Side-chain replacements in a minibinder against a bacterial S23 ribosomal protein

The target was a bacterial S23 ribosomal protein, or possibly one domain of it. Its site was a mostly helical surface of tyrosines and aliphatic residues flanked by acidic side chains. All structures and binding changes described here were computed, not measured.

Target sequence: MVLVKNWTDLNAWQKAHQLVIHIYKITKTYPKDELYALISQMRRASVSVAANITEGFHRETKKDRLHFYTMALTSLEEVKYYLILSKDLEYLDIKKAREIYSLTNEVGKLLRRWIQSQK

Starting binder, 67 residues: MTRMERLLRAKAEKIKGKMLARLGKSPEVRRLIVELFRALKNGNYKEARALIVKLFDIEVEAEEDDQ

Predicted starting complex, target first:
């Protein structure tokens, strides 16, 4: 079993942080009328992924940790939906959308692997 | 109804039409579509978005199998 002392050493968190950076970057190019709509929703959801992983890491019981990790997975699904919508609205080209969607799948895989190691 | 809710409902209708035309005999697809529209009727938009993602993943996987 790998000992992890700081939440910043978690592979799932590191990948979630990369996702946040990508979401902020791509949403800079969205139309201004999305600032308080799609842009804000995408950014909030992506930050929630990372924040819930951090919160879960600091919880003392397995039940509490799983609760926060489940919320992170739920937020990740929200990000996936917004990527699909961004492509459908043509704010994001298909190549970039597929790249970031693949990143979301990678975050999910790493987080589920971490959850399994904590059982 | 907000703009984001209208877009969500429009996507749900588009997915229903496409998935039923192509994969309509799949019990899983039919069940997920029923759940999607039930979620929309009840205002459970978080659940509806998750179901759209699941249906999207099934659609993509089916397209890869056709190629």
């Amino acid at each position: 079993m790998v000992l992890v002392k700081n939440w910043t050493d978690l592979n799932a968190w590191q990948k979630a942080h990369q996702l946040v950076i990508h979401i902020y970057k791509i949403t800079k190019t969205y139309p201004k009328d999305e600032l308080y709509a799609l842009i804000s929703q995408m950014r909030r959801a992506s930050v929630s992924v990372a924040a819930n992983i951090t919160e879960g890491f600091h919880r003392e019981t397995k039940k509490d940790r799983l609760h926060f990790y489940t919320m992170a997975l739920t937020s990740l699904e929200e990000v996936k939906y917004y990527l699909i919508l961004s492509k459908d609205l043509e704010y994001l080209d298909i190549k970039k959308a597929r790249e970031i969607y693949s990143l979301t799948n990678e975050v999910g895989k790493l987080l589920r692997r971490w959850i399994q190691s904590q059982k | 109804m907000t703009r984001m809710e209208r877009l969500l409902r429009a996507k749900a209708e588009k997915i229903k039409g496409k998935m039923l035309a192509r994969l309509g005999k799949s019990p899983e697809v039919r069940r997920l579509i029923v759940e999607l529209f039930r979620a929309l009727k009840n205002g459970n938009y978080k659940e509806a978005r998750a179901l759209i993602v699941k249906l999207f993943d099934i659609e993509v996987e089916a397209e890869e199998d056709d190629q």

The starting design, which served as the first lead, engaged the target through helices 1 and 3. Each variant was built on the current lead and compared with it.

(1) With the starting design as the baseline, R3W, K11Y, K46H and D57F together sharply lowered predicted affinity. Binder Arg3 and Lys11 had formed salt bridges with target Glu34 and Asp88, Asp57 had hydrogen-bonded to target Tyr101, and Lys46 had grazed target Thr74. No reliable complex emerged. Trading charged partners for aromatic rings was a plausible cause, but no single replacement could be blamed.

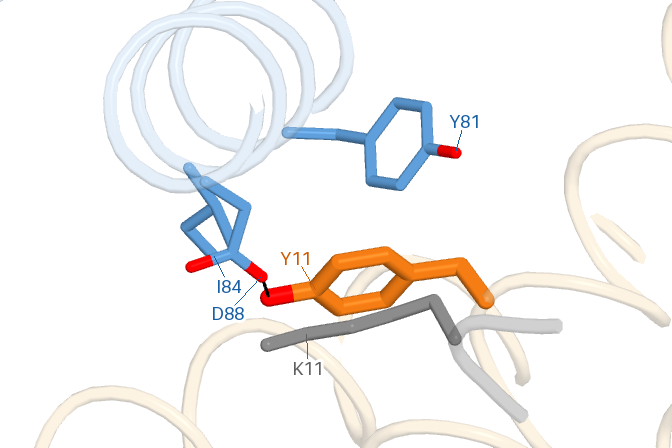
K11Y beside target Tyr81, Ile84 and Asp88, with the old side chain gray, the new one orange and target residues blue. Only one of the repeated predictions is pictured each time, with dashes for its possible hydrogen bonds; the discussion ignores those that don't recur across predictions.

(2) With F56Q in place, modelled binding was far weaker than for the current lead. Binder Phe56 had rested against target Ile84 and Tyr101, and the variant could not be placed with confidence. A polar amide was probably a poor substitute for a ring on this hydrophobic patch.

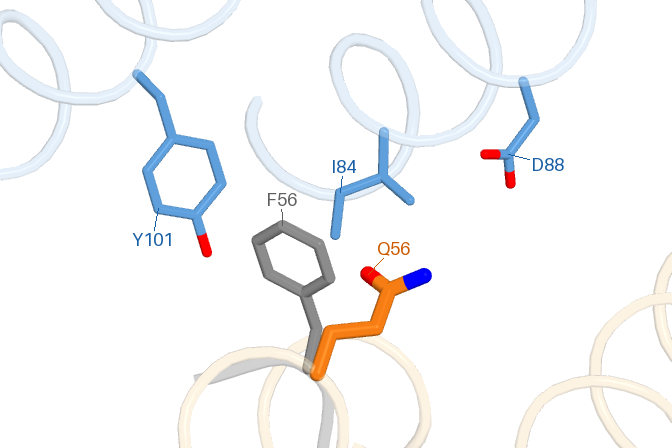
F56Q overlaid on the lead's pose, with target Ile84, Asp88 and Tyr101.

(3) For the L7F variant, predicted affinity declined steeply. Binder Leu7 had nestled against target Leu85 and Leu89, whereas the variant had no dependable binding mode. Both side chains are hydrophobic, which suggested that the larger, rigid ring did not fit.

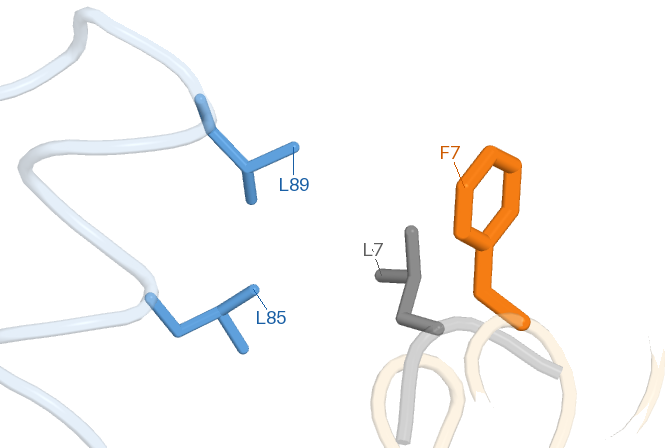
L7F overlaid on the lead's pose, with target Leu85 and Leu89.

(4) For K11I with D57E, the prediction was much worse binding. Isoleucine could not retain the salt bridge to target Asp88, and the longer glutamate may have disturbed the hydrogen bond to target Tyr101. The complex was too uncertain to confirm either explanation.

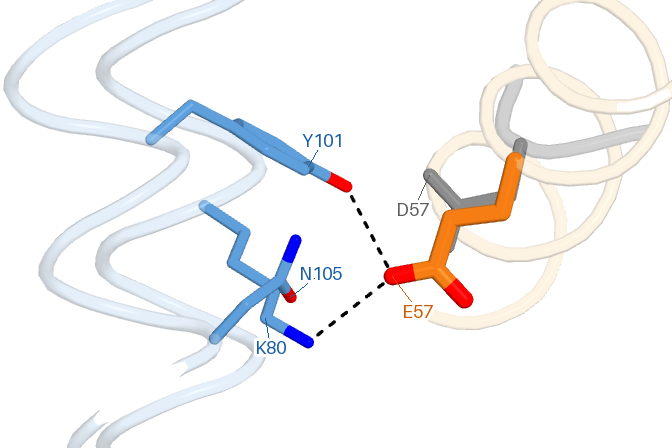
D57E with target Lys80, Tyr101 and Asn105.

(5) Relative to the current lead, K11R, G17A, A62S and E63D lowered computed affinity. Binder Arg11 kept the bridge to target Asp88 and reached Ile84, but lay near the like-charged target Lys87. Binder Lys14 gained a bridge to Asp88, while Arg49 lost its bridge to target Glu78. That loss and the repulsion may have outweighed the gains. The other three replaced positions made no persistent target contact.

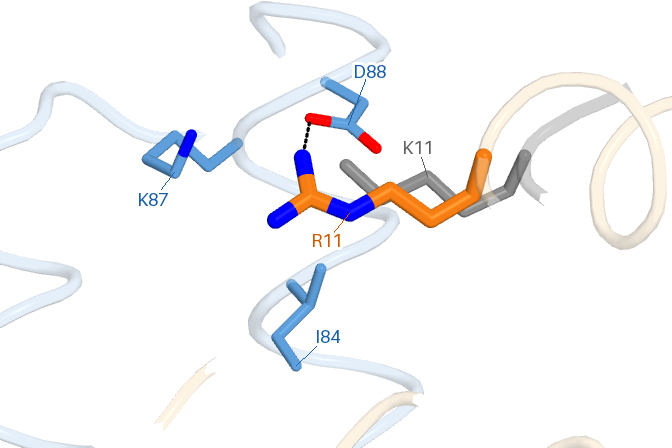
K11R with target Ile84, Lys87 and Asp88.

(6) With K11F in place, binding was predicted to be far weaker. The charge that had paired with target Asp88 was gone, and no credible complex was obtained. Either the lost salt bridge or the added bulk could have been responsible.

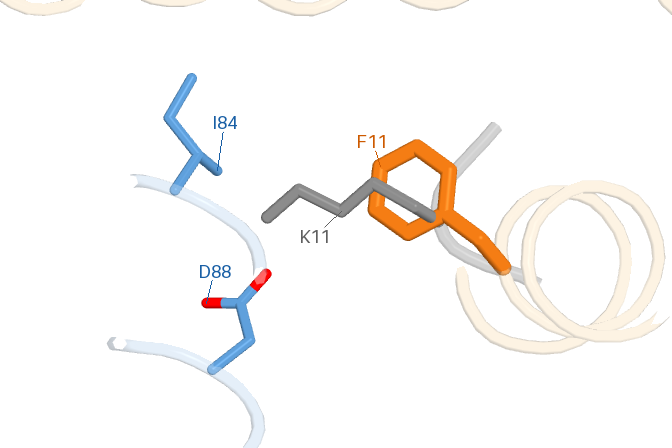
K11F overlaid on the lead's pose, with target Ile84 and Asp88.

(7) For the variant combining I52Q and F56M, expected affinity fell sharply. Binder Ile52 had covered target Tyr81, and Phe56 had covered Ile84 and Tyr101. The variant's placement was unreliable, perhaps because a polar amide and a flexible thioether loosened neighbouring hydrophobic contacts at once.

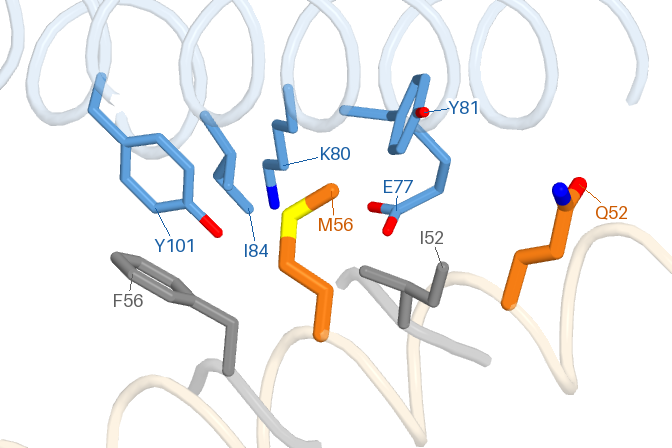
I52Q and F56M overlaid on the lead's pose, with target Tyr81, Ile84 and Tyr101.

(8) L8F with V53I was predicted to bind much worse. Binder Leu8 and Val53 had both lain against target Tyr81, with Val53 also meeting Lys80. Both replacements added volume and may have crowded the tyrosine, although there was no trustworthy structure to show this.

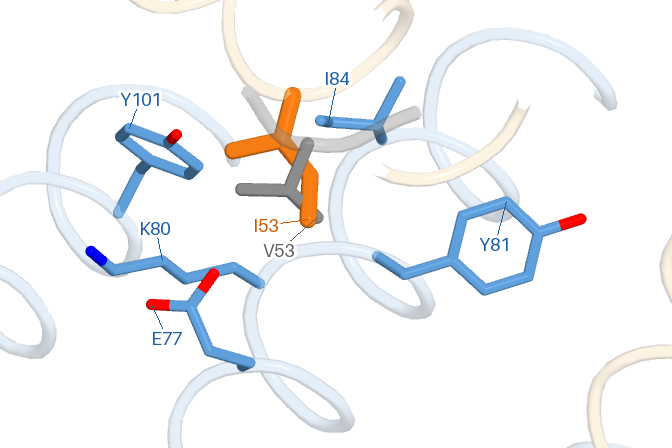
V53I with target Lys80, Tyr81 and Ile84.

(9) Against the current lead, R3K, L7F, K11A and R49Y greatly reduced modelled affinity. The replacements altered the binder's salt-bridge partners for target Glu34, Asp88 and Glu78, and no clear binding mode remained. L7F had been damaging alone, so the result said little about the other three.

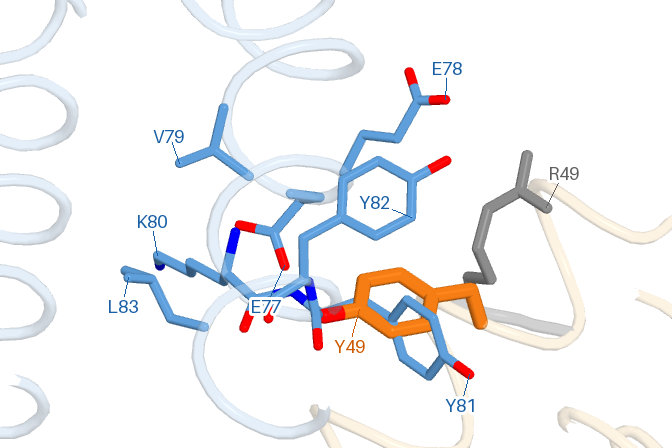
R49Y overlaid on the lead's pose, with target Glu78, Tyr81 and Tyr82.

(10) With K11A alone, predicted binding was stronger than for the current lead. Binder Ala11 only brushed target Tyr81 and Asp88, while binder Lys14 now lay against Asp88 and formed a salt bridge with it. A neighbour could apparently take over the pairing, which suggested that K11F had suffered more from bulk than from lost charge. This variant became the lead.

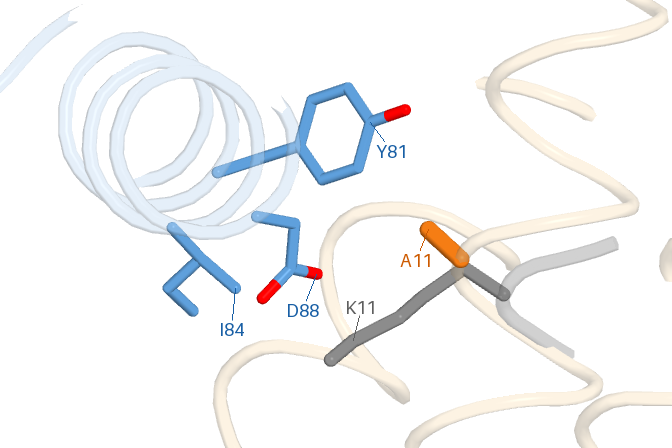
K11A with target Tyr81, Ile84 and Asp88.

(11) For the variant carrying K46R and E63D, computed affinity improved. Binder Lys46 had packed against target Thr74, which Arg46 only skimmed. Binder Glu63 had bridged to target Arg98 in the current lead, whereas Asp63 made no lasting contact. These reduced contacts did not explain the gain. Both replacements were carried forward.

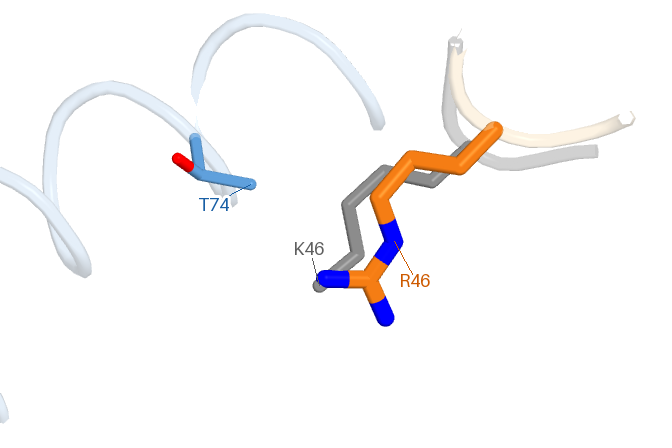
K46R with target Thr74.

(12) For A50R, the prediction was essentially no difference. Binder Ala50 had sat against target Glu77. Despite its complementary charge, the arginine made only slight contact with that residue and formed no salt bridge. The lead was unchanged.

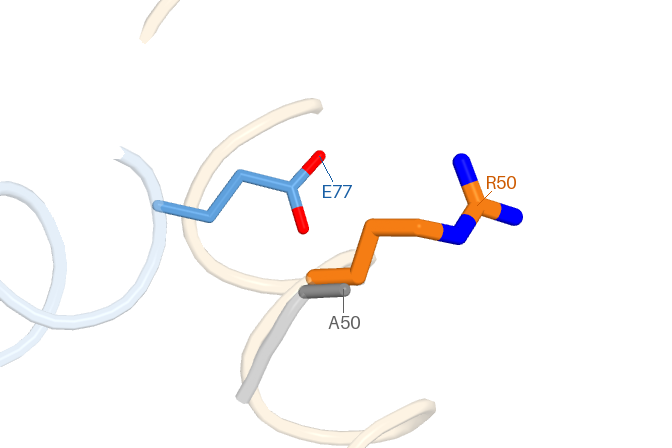
A50R with target Glu77.

(13) Compared with the current lead, F56K and D57P sharply lowered predicted affinity. Binder Lys56 bridged to target Asp88 instead of covering Ile84 and Tyr101, and Pro57 lost the hydrogen bond to Tyr101. Binder Lys14 also stopped packing against Asp88. New contacts from binder Arg49, Val53 and Ile58 to target Glu78, Ile84 and Leu83, respectively, did not compensate. Losing the ring was probably costly, and proline may also have strained helix 3.

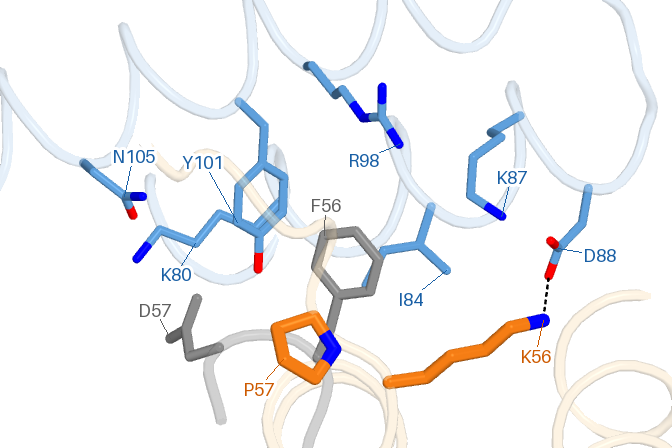
F56K and D57P with target Ile84, Asp88 and Tyr101.

(14) With M4L, A11K, R49K and I52V in place, modelled binding was stronger than for the current lead. Binder Met4 had hardly reached target Tyr82 and Leu85, whereas Leu4 settled against Ala37, Leu38 and Gln41. Binder Lys11 restored its bridge to target Asp88, displacing or at least coinciding with the loss of Lys14's packing there, and Val52 preserved the contact with target Tyr81. In the lead, binder Arg49 had contacted only Tyr81. Lys49 additionally packed against target Glu78 and Tyr82, forming a salt bridge with the first and a hydrogen bond with the second. Binder Arg46 also bridged to Glu78, although both cations lay near target Arg44. The broader interface plausibly explained the gain, but no replacement was isolated. All four were carried forward.

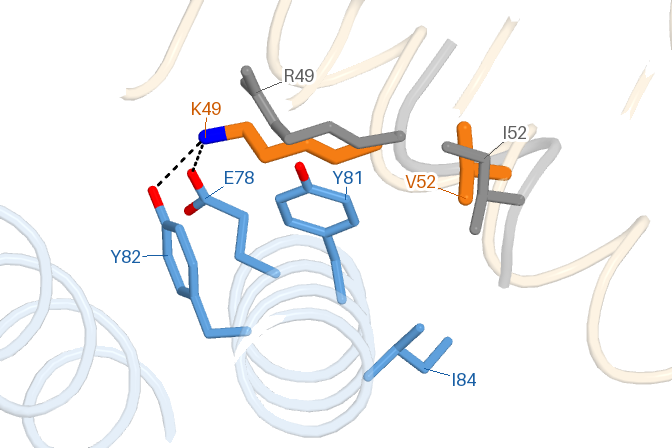
R49K and I52V with target Glu78, Tyr81, Tyr82 and Ile84.

(15) For the L4M and V52I variant, which restored two starting residues, predicted affinity declined. Binder Met4 contacted target Leu38 and Tyr82 but lost Ala37 and Gln41, while Ile52 met target Tyr81 as valine had. Leu4 and Val52 were therefore retained. The contacts pointed toward position 4, although the two effects were not separated.

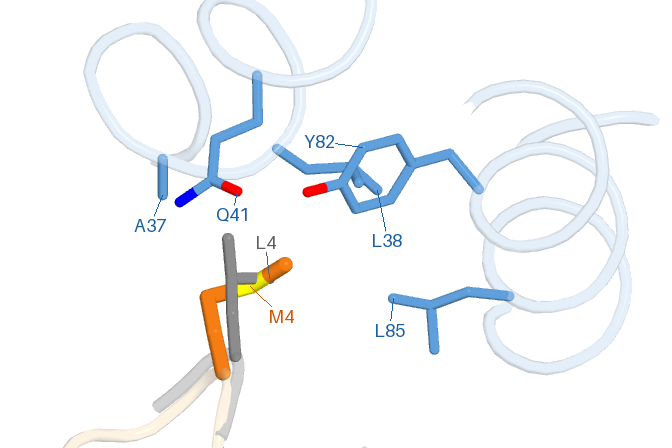
L4M with target Ala37, Leu38, Gln41 and Tyr82.

(16) For L8E, K11H, K49E and F56M, the prediction was far worse binding. The replacements put an acid where binder Leu8 had met target Tyr81 and reversed the charge facing target Glu78. They also removed the lysine paired with target Asp88 and the ring on Ile84 and Tyr101. No reliable complex resulted, and any of these changes could have contributed.

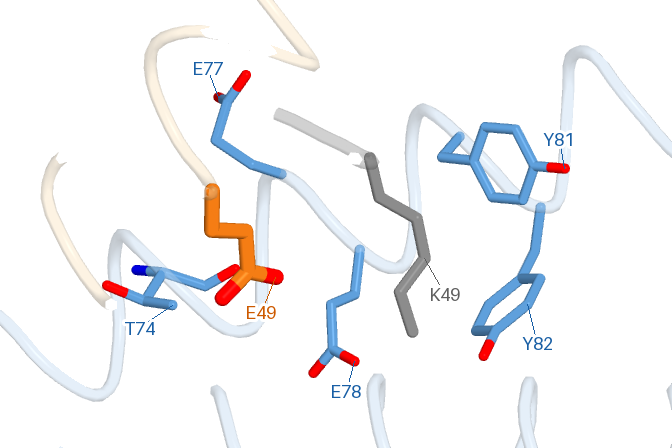
K49E overlaid on the lead's pose, with target Glu78, Tyr81 and Tyr82.

Variant 14 was the best design overall, differing from the start by M4L, K46R, R49K, I52V and E63D. It was predicted to bind far better than the starting design, with a confidently modelled interface.

Final binder: MTRLERLLRAKAEKIKGKMLARLGKSPEVRRLIVELFRALKNGNYREAKALVVKLFDIEVEADEDDQ

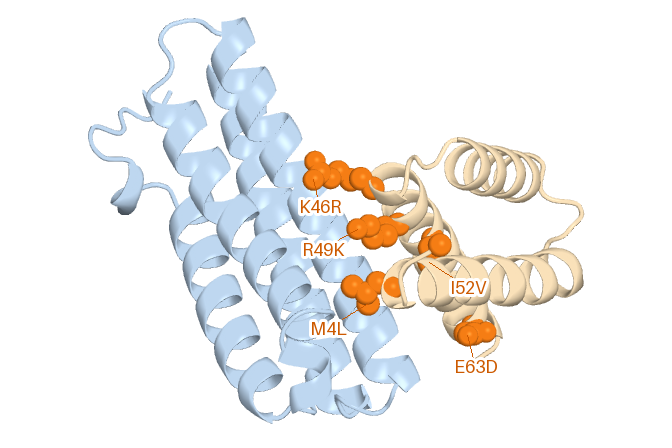
The final complex, with the target pale blue, the binder pale orange and side chains that differ from the start as orange spheres.

The predictions favored a closely fitted hydrophobic centre: binder Phe56 on target Ile84 and Tyr101, Leu7 on target Leu85, and Leu8, Val52 and Val53 around target Tyr81. Binder Leu4 extended this surface to target Ala37, Leu38 and Gln41. Around it, the best design paired binder Arg3 with target Glu34, Arg46 and Lys49 with Glu78, and Asp57 with Tyr101. Target Asp88 was served by binder Lys11, or by Lys14 when position 11 was alanine.

The predictions disfavored phenylalanine at binder positions 7 and 11, and every variant that removed Phe56. Larger or polar residues in place of the aliphatic group around target Tyr81, an acid facing Glu78 and proline at binder position 57 also appeared unfavorable, although these were tested only in combinations.